Q: What is the target?

A: It is a transcriptional repressor from Alphaproteobacteria, or possibly one domain of it. The site is a mostly helical surface, bordered by loops and strands.

Q: Here is the target sequence: MTRMHKENNLSKNQQIIFDLIDKSPEPLKGYTILYNVQKKGINAPPQVYRALDKLVEIGKIHKIESKNAFVACKNSDCEISKATAFSICESCEVVDEISDVKLSKYLSSFNHKKGMKFKRFNLEFFGLCKKCK

And here is the starting minibinder: GEDEEERAAMAWWAQAFRAVVDDPSADEDDFQEMIRHLRRYGDLYDPMKPPIRELLREFRRRRR

This is the structural model for those sequences.
């Protein structure tokens, strides 16, 4: 089933960048995003990165820290869940979002004993996908 | 290819940093904001490499 978005609250720049990332079959690096949006009415790289910051903050996209690249959230509950867990194949580098309710609940309830209140987490698992194992 | 994308992105960043250097109303916070974005999402460049390092030196020199 194809995921549907509501895009009514995104700025023009946010919409351009989200659409690029959402249509990509692969995670996109910052330089690829910059290259592809440079002629789409975005005036400078900081505008791109401010849009990326906002899109991550509201849960529309996720940064894959190990790859320094972005993916669109495929979960219909992205704004409710701030969980960002992923599986990464060490051979073909395919990235999948992990949608496990027990894991999300456990991690969301996790408390740091030194008093930090966690706002979000990012967890990456590495292994071999079905095609590569 | 990816080399072309990296070169184009680097050139665009350099233009953006140059614009801040040339803007007499820009301050250190403006420059550091751009560096923070590059570091946070800048999988592509270390801001302590040329040309960004040279632009930072020039920025600071002009504001002395």

How are its variants judged?

A: Each is compared with the current lead, initially this design. All structures and binding changes are computed, not measured.

Q: Is the A8V, W12L variant predicted to be a stronger binder?

A: Yes, stronger, and it becomes the current lead. Both mutations sit in the binder's first helix. V8 keeps alanine's contact with target Y35 and also reaches Q38. L12 still packs against target L34, Q38, N43 and P45, but gives up tryptophan's contacts with I42, A44 and V48. Medium-sized nonpolar side chains may fit this surface better, though neither mutation can be credited separately.

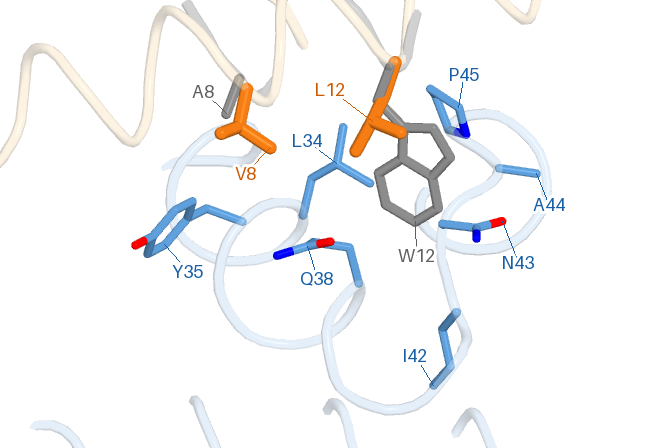
A8V and W12L near target L34, Y35, Q38 and P45, with old side chains in gray, new ones in orange and target residues in blue. These views use one predicted model apiece and draw its polar contacts as dashes; only those that persist from model to model count as bonds in the text.

Q: After E5M and Y41F, does predicted binding go down?

A: No, it stays about level, so the current lead is unchanged. In the first helix, M5 still lies against target Y31, T32 and Y35 but loses glutamate's hydrogen bond to T32. In the loop after the second helix, F41 lacks the hydroxyl that bonded to target D53 and touches only Y49.

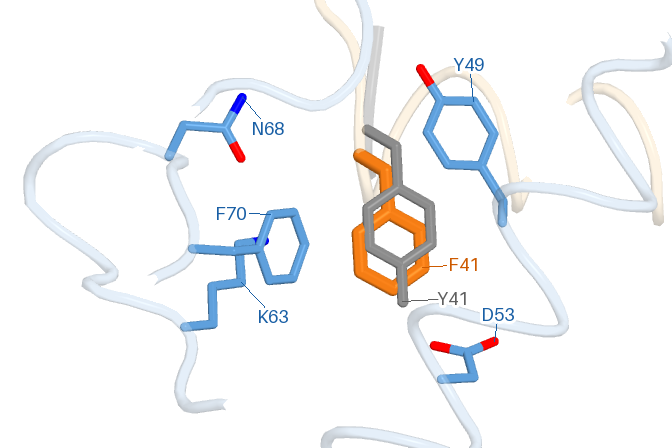
Y41F beside target Y49, D53 and F70.

Q: Does E6L with Y41F make the binder less effective in the model?

A: No, far more effective, and both mutations are carried forward. L6, in the first helix, meets target Y31 as glutamate did, but offers the ring a nonpolar partner. F41 again loses the hydrogen bond, yet here stays against target Y49, D53 and F70. The contrast with the previous variant suggests that L6 helps, although losing E5 may have masked a benefit of F41 there.

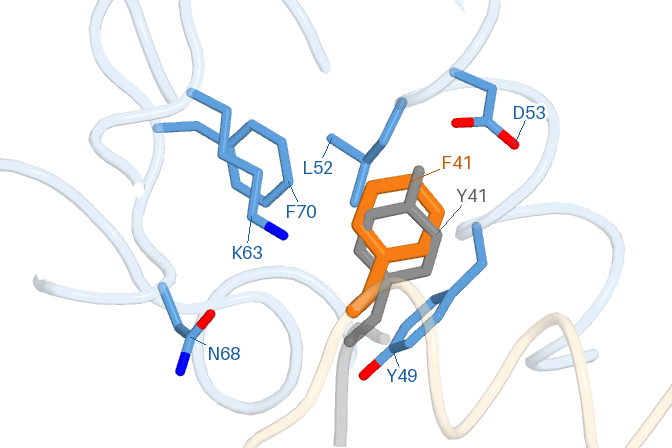
Y41F among target Y49, L52, D53 and F70.

Q: Is the L6I, F41Q variant expected to bind more strongly?

A: No, it is weaker and is set aside. I6 still touches target Y31. Q41 packs against target Y49 and hydrogen-bonds to it, but leaves D53 and F70. A polar amide may be a poor substitute for the ring, or isoleucine's branching may suit the helix less well.

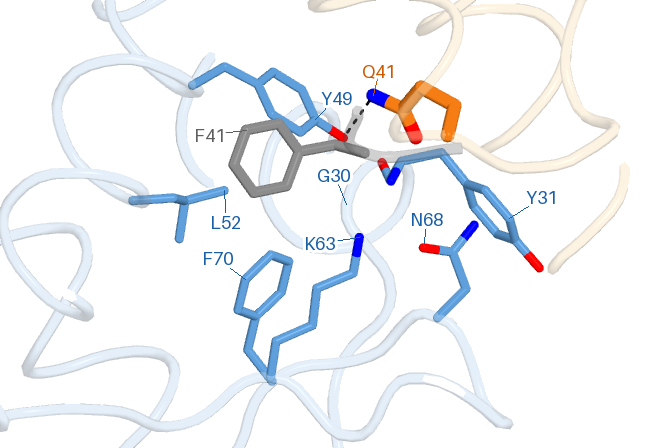
F41Q near target Y49, L52 and F70.

Q: With E2F and W13V, does computed binding drop?

A: Yes, sharply, so the current lead stays. In its first helix, E2 packs against and hydrogen-bonds to target Y31, while W13 covers P45, P46 and Y49. Valine is much smaller than tryptophan, but the variant has no reliable placement, so its contacts cannot be read.

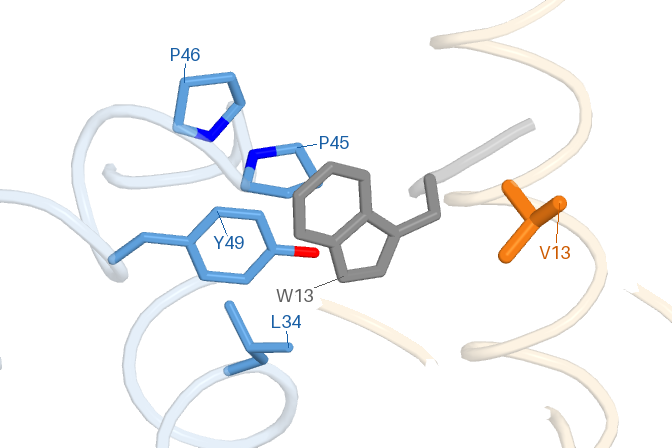
W13V near target P45, P46 and Y49.

Q: Is E2F alone predicted to make the binder less effective?

A: Yes, far less effective, and it is discarded. Again the binding position is uncertain. Phenylalanine cannot make glutamate's hydrogen bond to target Y31, which may be the cause. Since E2F is enough for a large loss, the previous variant says little about W13V.

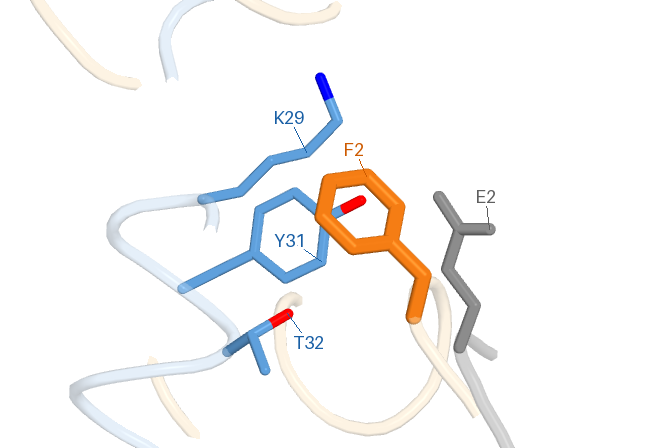
E2F near target K29, Y31 and T32, with the variant overlaid on the earlier design's pose.

Q: Is the E5Q variant a stronger binder in the model?

A: No, it binds about as well and is not adopted. Q5 preserves the packing against target Y31, T32 and Y35 and the hydrogen bond to T32, so the negative charge seems dispensable. Binder D43 gains hydrogen bonds to target Y49 and the backbone of G30 and Y31, while binder A16 leaves P45, with no net benefit.

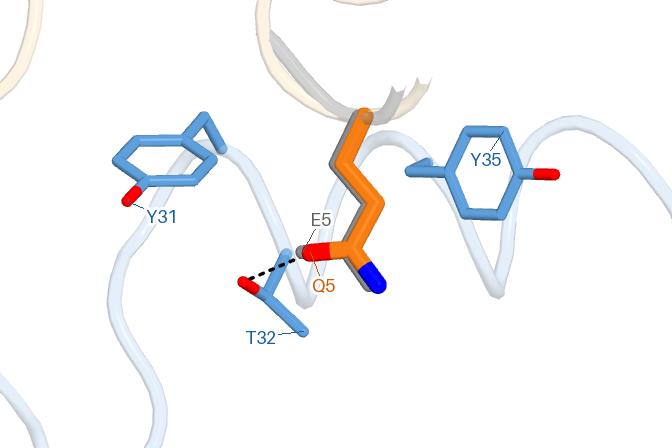
E5Q beside target Y31, T32 and Y35.

Q: Does predicted binding fall after E5R and M34F?

A: Yes, steeply, and neither is kept. R5 retains the packing but loses the hydrogen bond to target T32. In the second helix, F34 presses against target P46, which methionine only grazed, while binder W13 loses that contact. E5M lost the same hydrogen bond in a variant that held level, so the positive charge or the added bulk is a likelier cause.

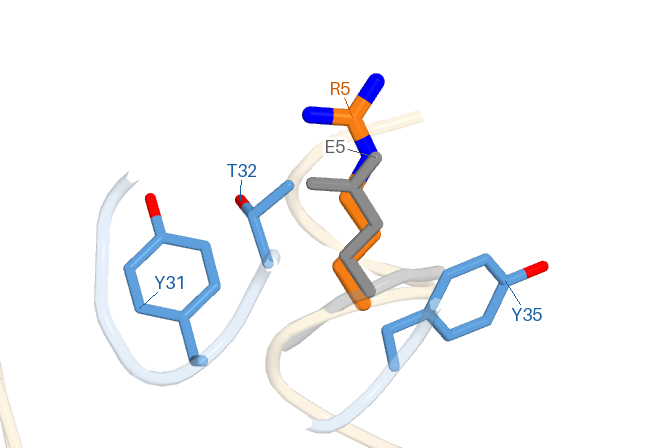
E5R beside target Y31, T32 and Y35.

Q: Are L12A and F41M expected to leave the binder less effective?

A: Yes, less effective, so the current lead stands. A12 loses leucine's contacts with target L34, Q38 and P45. The binder adopts a different pose, with M41 against target P45 and P46 instead of Y49, D53 and F70. Changing both nonpolar anchors probably lets it shift.

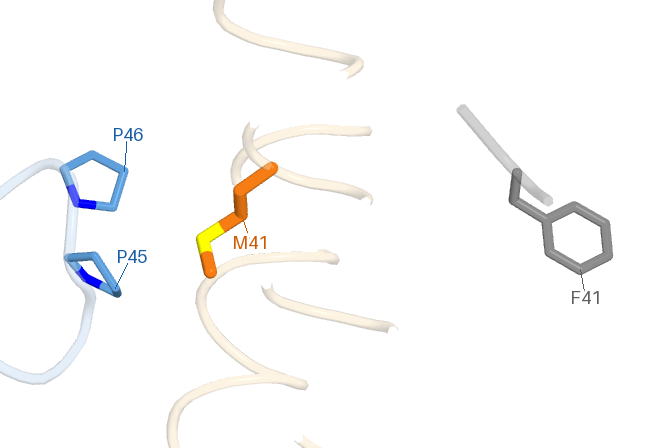
F41M near target P45 and P46, with the old binder overlaid on the new pose.

Q: Is the R40E variant predicted to bind more strongly?

A: Yes, and it becomes the current lead. At the end of the second helix, R40 formed a salt bridge with target D53 and a hydrogen bond involving the backbone with K63, but sat near the positive R120. E40 only brushes target K63, N68 and F70.

The gain may come from removing that repulsion and letting the neighbouring loop resettle. Binder R39 gains a backbone hydrogen bond with target N68. F41 leaves D53 and F70, now nestling among target G30, L34, V48, Y49 and L52, with a backbone-to-backbone hydrogen bond to Y31.

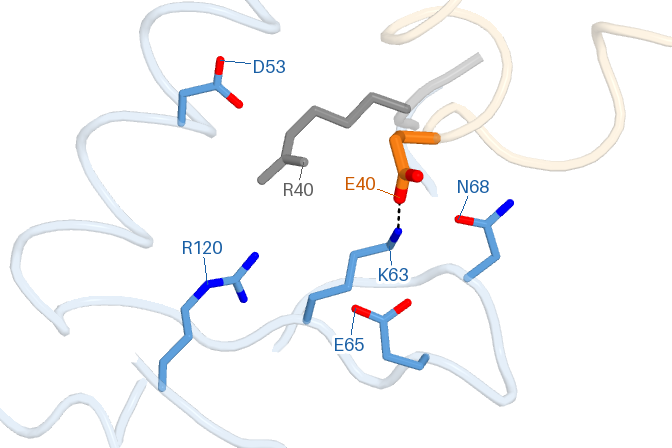
R40E near target D53, K63, N68 and R120.

Q: After H37K and R63H, does modelled binding decline?

A: No, it stays about level, and the current lead remains. In the second helix, K37 keeps histidine's packing against target Y49 and replaces its hydrogen bond to D53 with a salt bridge. Binder position 63, in the third helix, makes no lasting target contact with either side chain.

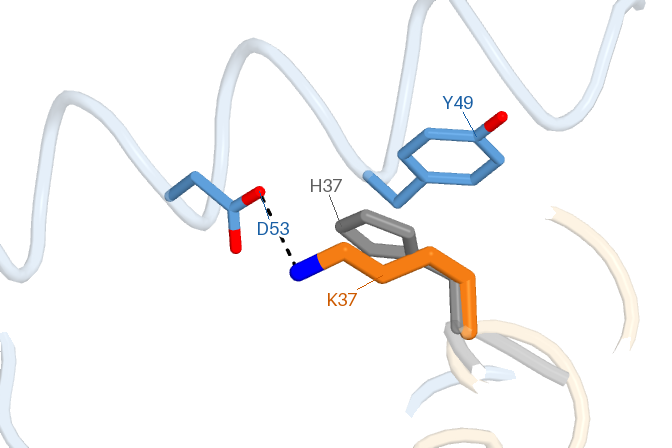
H37K beside target Y49 and D53.

Q: Do R39H and F41L make the binder less effective in the predictions?

A: Yes, far less, and both are dropped. H39, in the second helix, loses the backbone hydrogen bond with target N68. L41 keeps target G30 and Y49 but loses L34, V48, L52 and the bond to Y31. Leucine may fill this pocket poorly, though R39H could share responsibility.

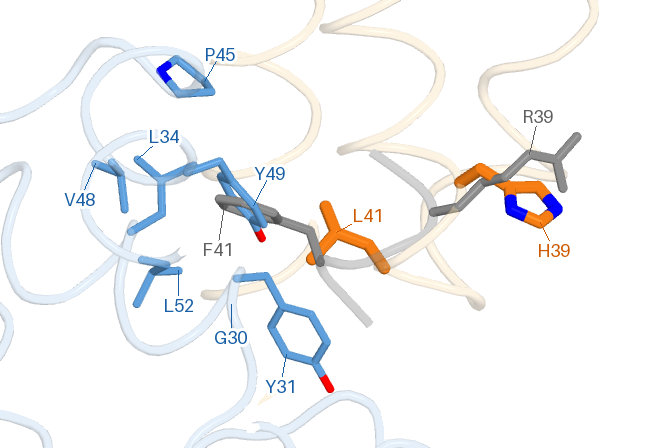
F41L and R39H, with target G30, L34, V48, Y49 and L52.

Q: Is the L6Y, D43E variant expected to be a stronger binder?

A: No, it is weaker and is not retained. Y6 packs against target Y31, as leucine did. In the binder's loop, D43 lightly touched target K29 and Y31, whereas E43 has no stable contact. These small differences do not clearly explain the loss.

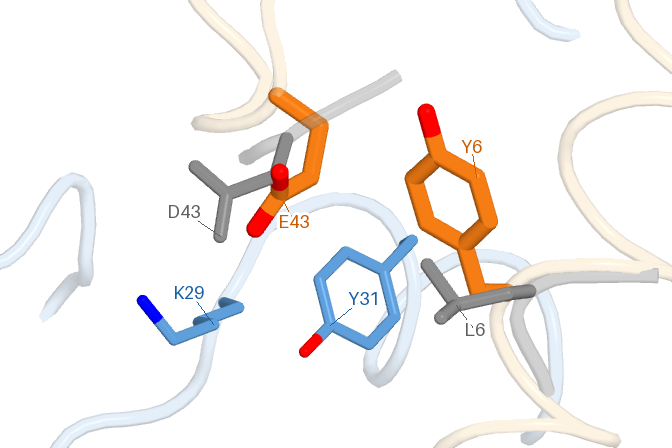
L6Y and D43E near target K29 and Y31.

Q: With H37K alone, does predicted binding go down?

A: No, it holds about level, leaving the current lead in place. K37 again lies against target Y49 and forms a salt bridge with D53. Apparently either histidine or lysine can serve both neighbours.

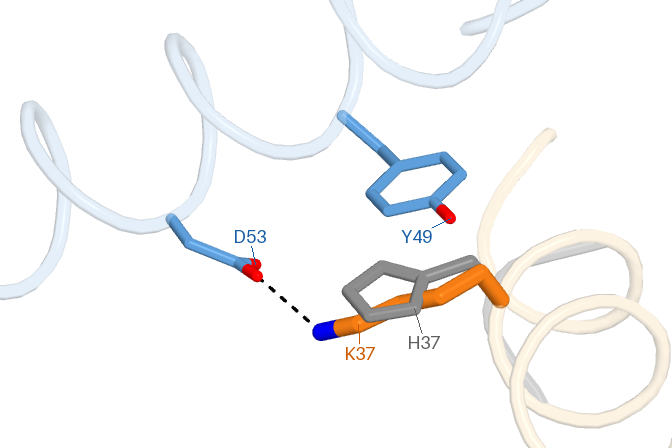
H37K beside target Y49 and D53.

Q: Do L6F and F41H render the binder less effective in the model?

A: Yes, far less effective, so neither is carried forward. F6 still meets target Y31. H41 keeps target Y49 but leaves the rest of the pocket and hydrogen-bonds to D53, while binder R39 loses its bond with N68. The polar ring may draw the loop away, and a new salt bridge from binder E33 to target R50 does not compensate. The share due to L6F is unknown.

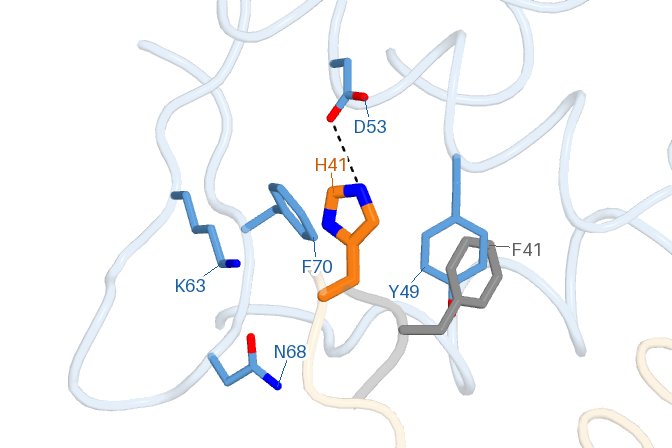
F41H near target Y49, D53 and F70, with the old binder overlaid on the new pose.

Q: Is the F41Y, D43G variant predicted to bind more strongly?

A: No, it is far weaker and is set aside. Y41 hydrogen-bonds to target D53 and packs against Y49, L52, K63 and F70, abandoning G30, L34, V48 and the bond to Y31. G43 only skims target N68. Binder R39 loses its bond with N68, and binder L44 leaves Y31. The hydroxyl may redirect the ring, while glycine may loosen the loop.

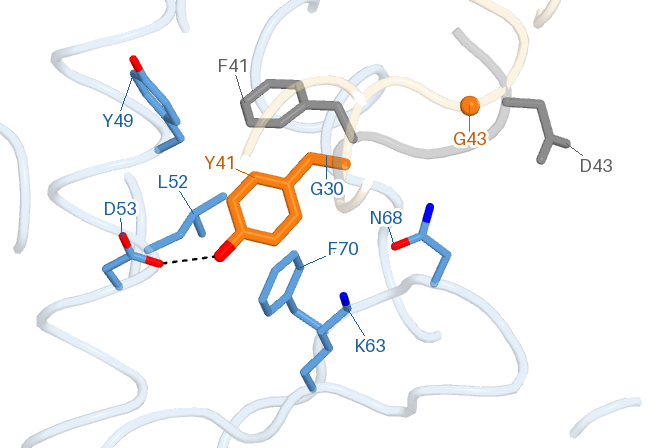
F41Y and D43G, with target G30, Y49, L52, D53 and F70.

Q: Which design is best overall?

A: The one carrying E6L, A8V, W12L, R40E and Y41F. It is predicted to bind far better than the start, with a confidently modelled interface. Its sequence is: GEDEELRVAMALWAQAFRAVVDDPSADEDDFQEMIRHLREFGDLYDPMKPPIRELLREFRRRRR

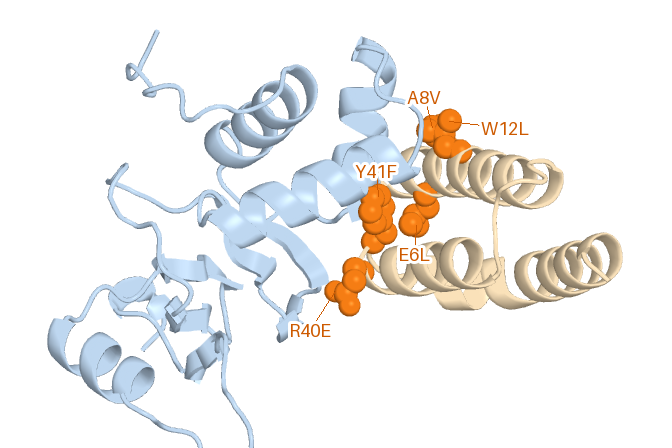
The final complex, with the target in pale blue, the binder in pale orange and side chains that differ from the start as orange spheres.

Q: What does this target want from a binder?

A: The predictions favor a first helix with nonpolar side chains: L6 against target Y31, V8 against Y35 and Q38, L12 against L34 and P45, and W13 against P45 and Y49. Polar partners accompany them, with binder E2 bonding to target Y31 and glutamate or glutamine at position 5 bonding to T32.

Further along, they favor histidine or lysine at binder position 37 for target Y49 and D53, glutamate over arginine at 40, and phenylalanine at 41 in the pocket formed by target G30, L34, V48, Y49 and L52.

The clearest thing to avoid is E2F. The predictions also discourage polar or non-aromatic replacements for F41, aromatic rings at binder position 6, alanine at 12, and E5R with M34F, although all of that evidence comes from paired mutations.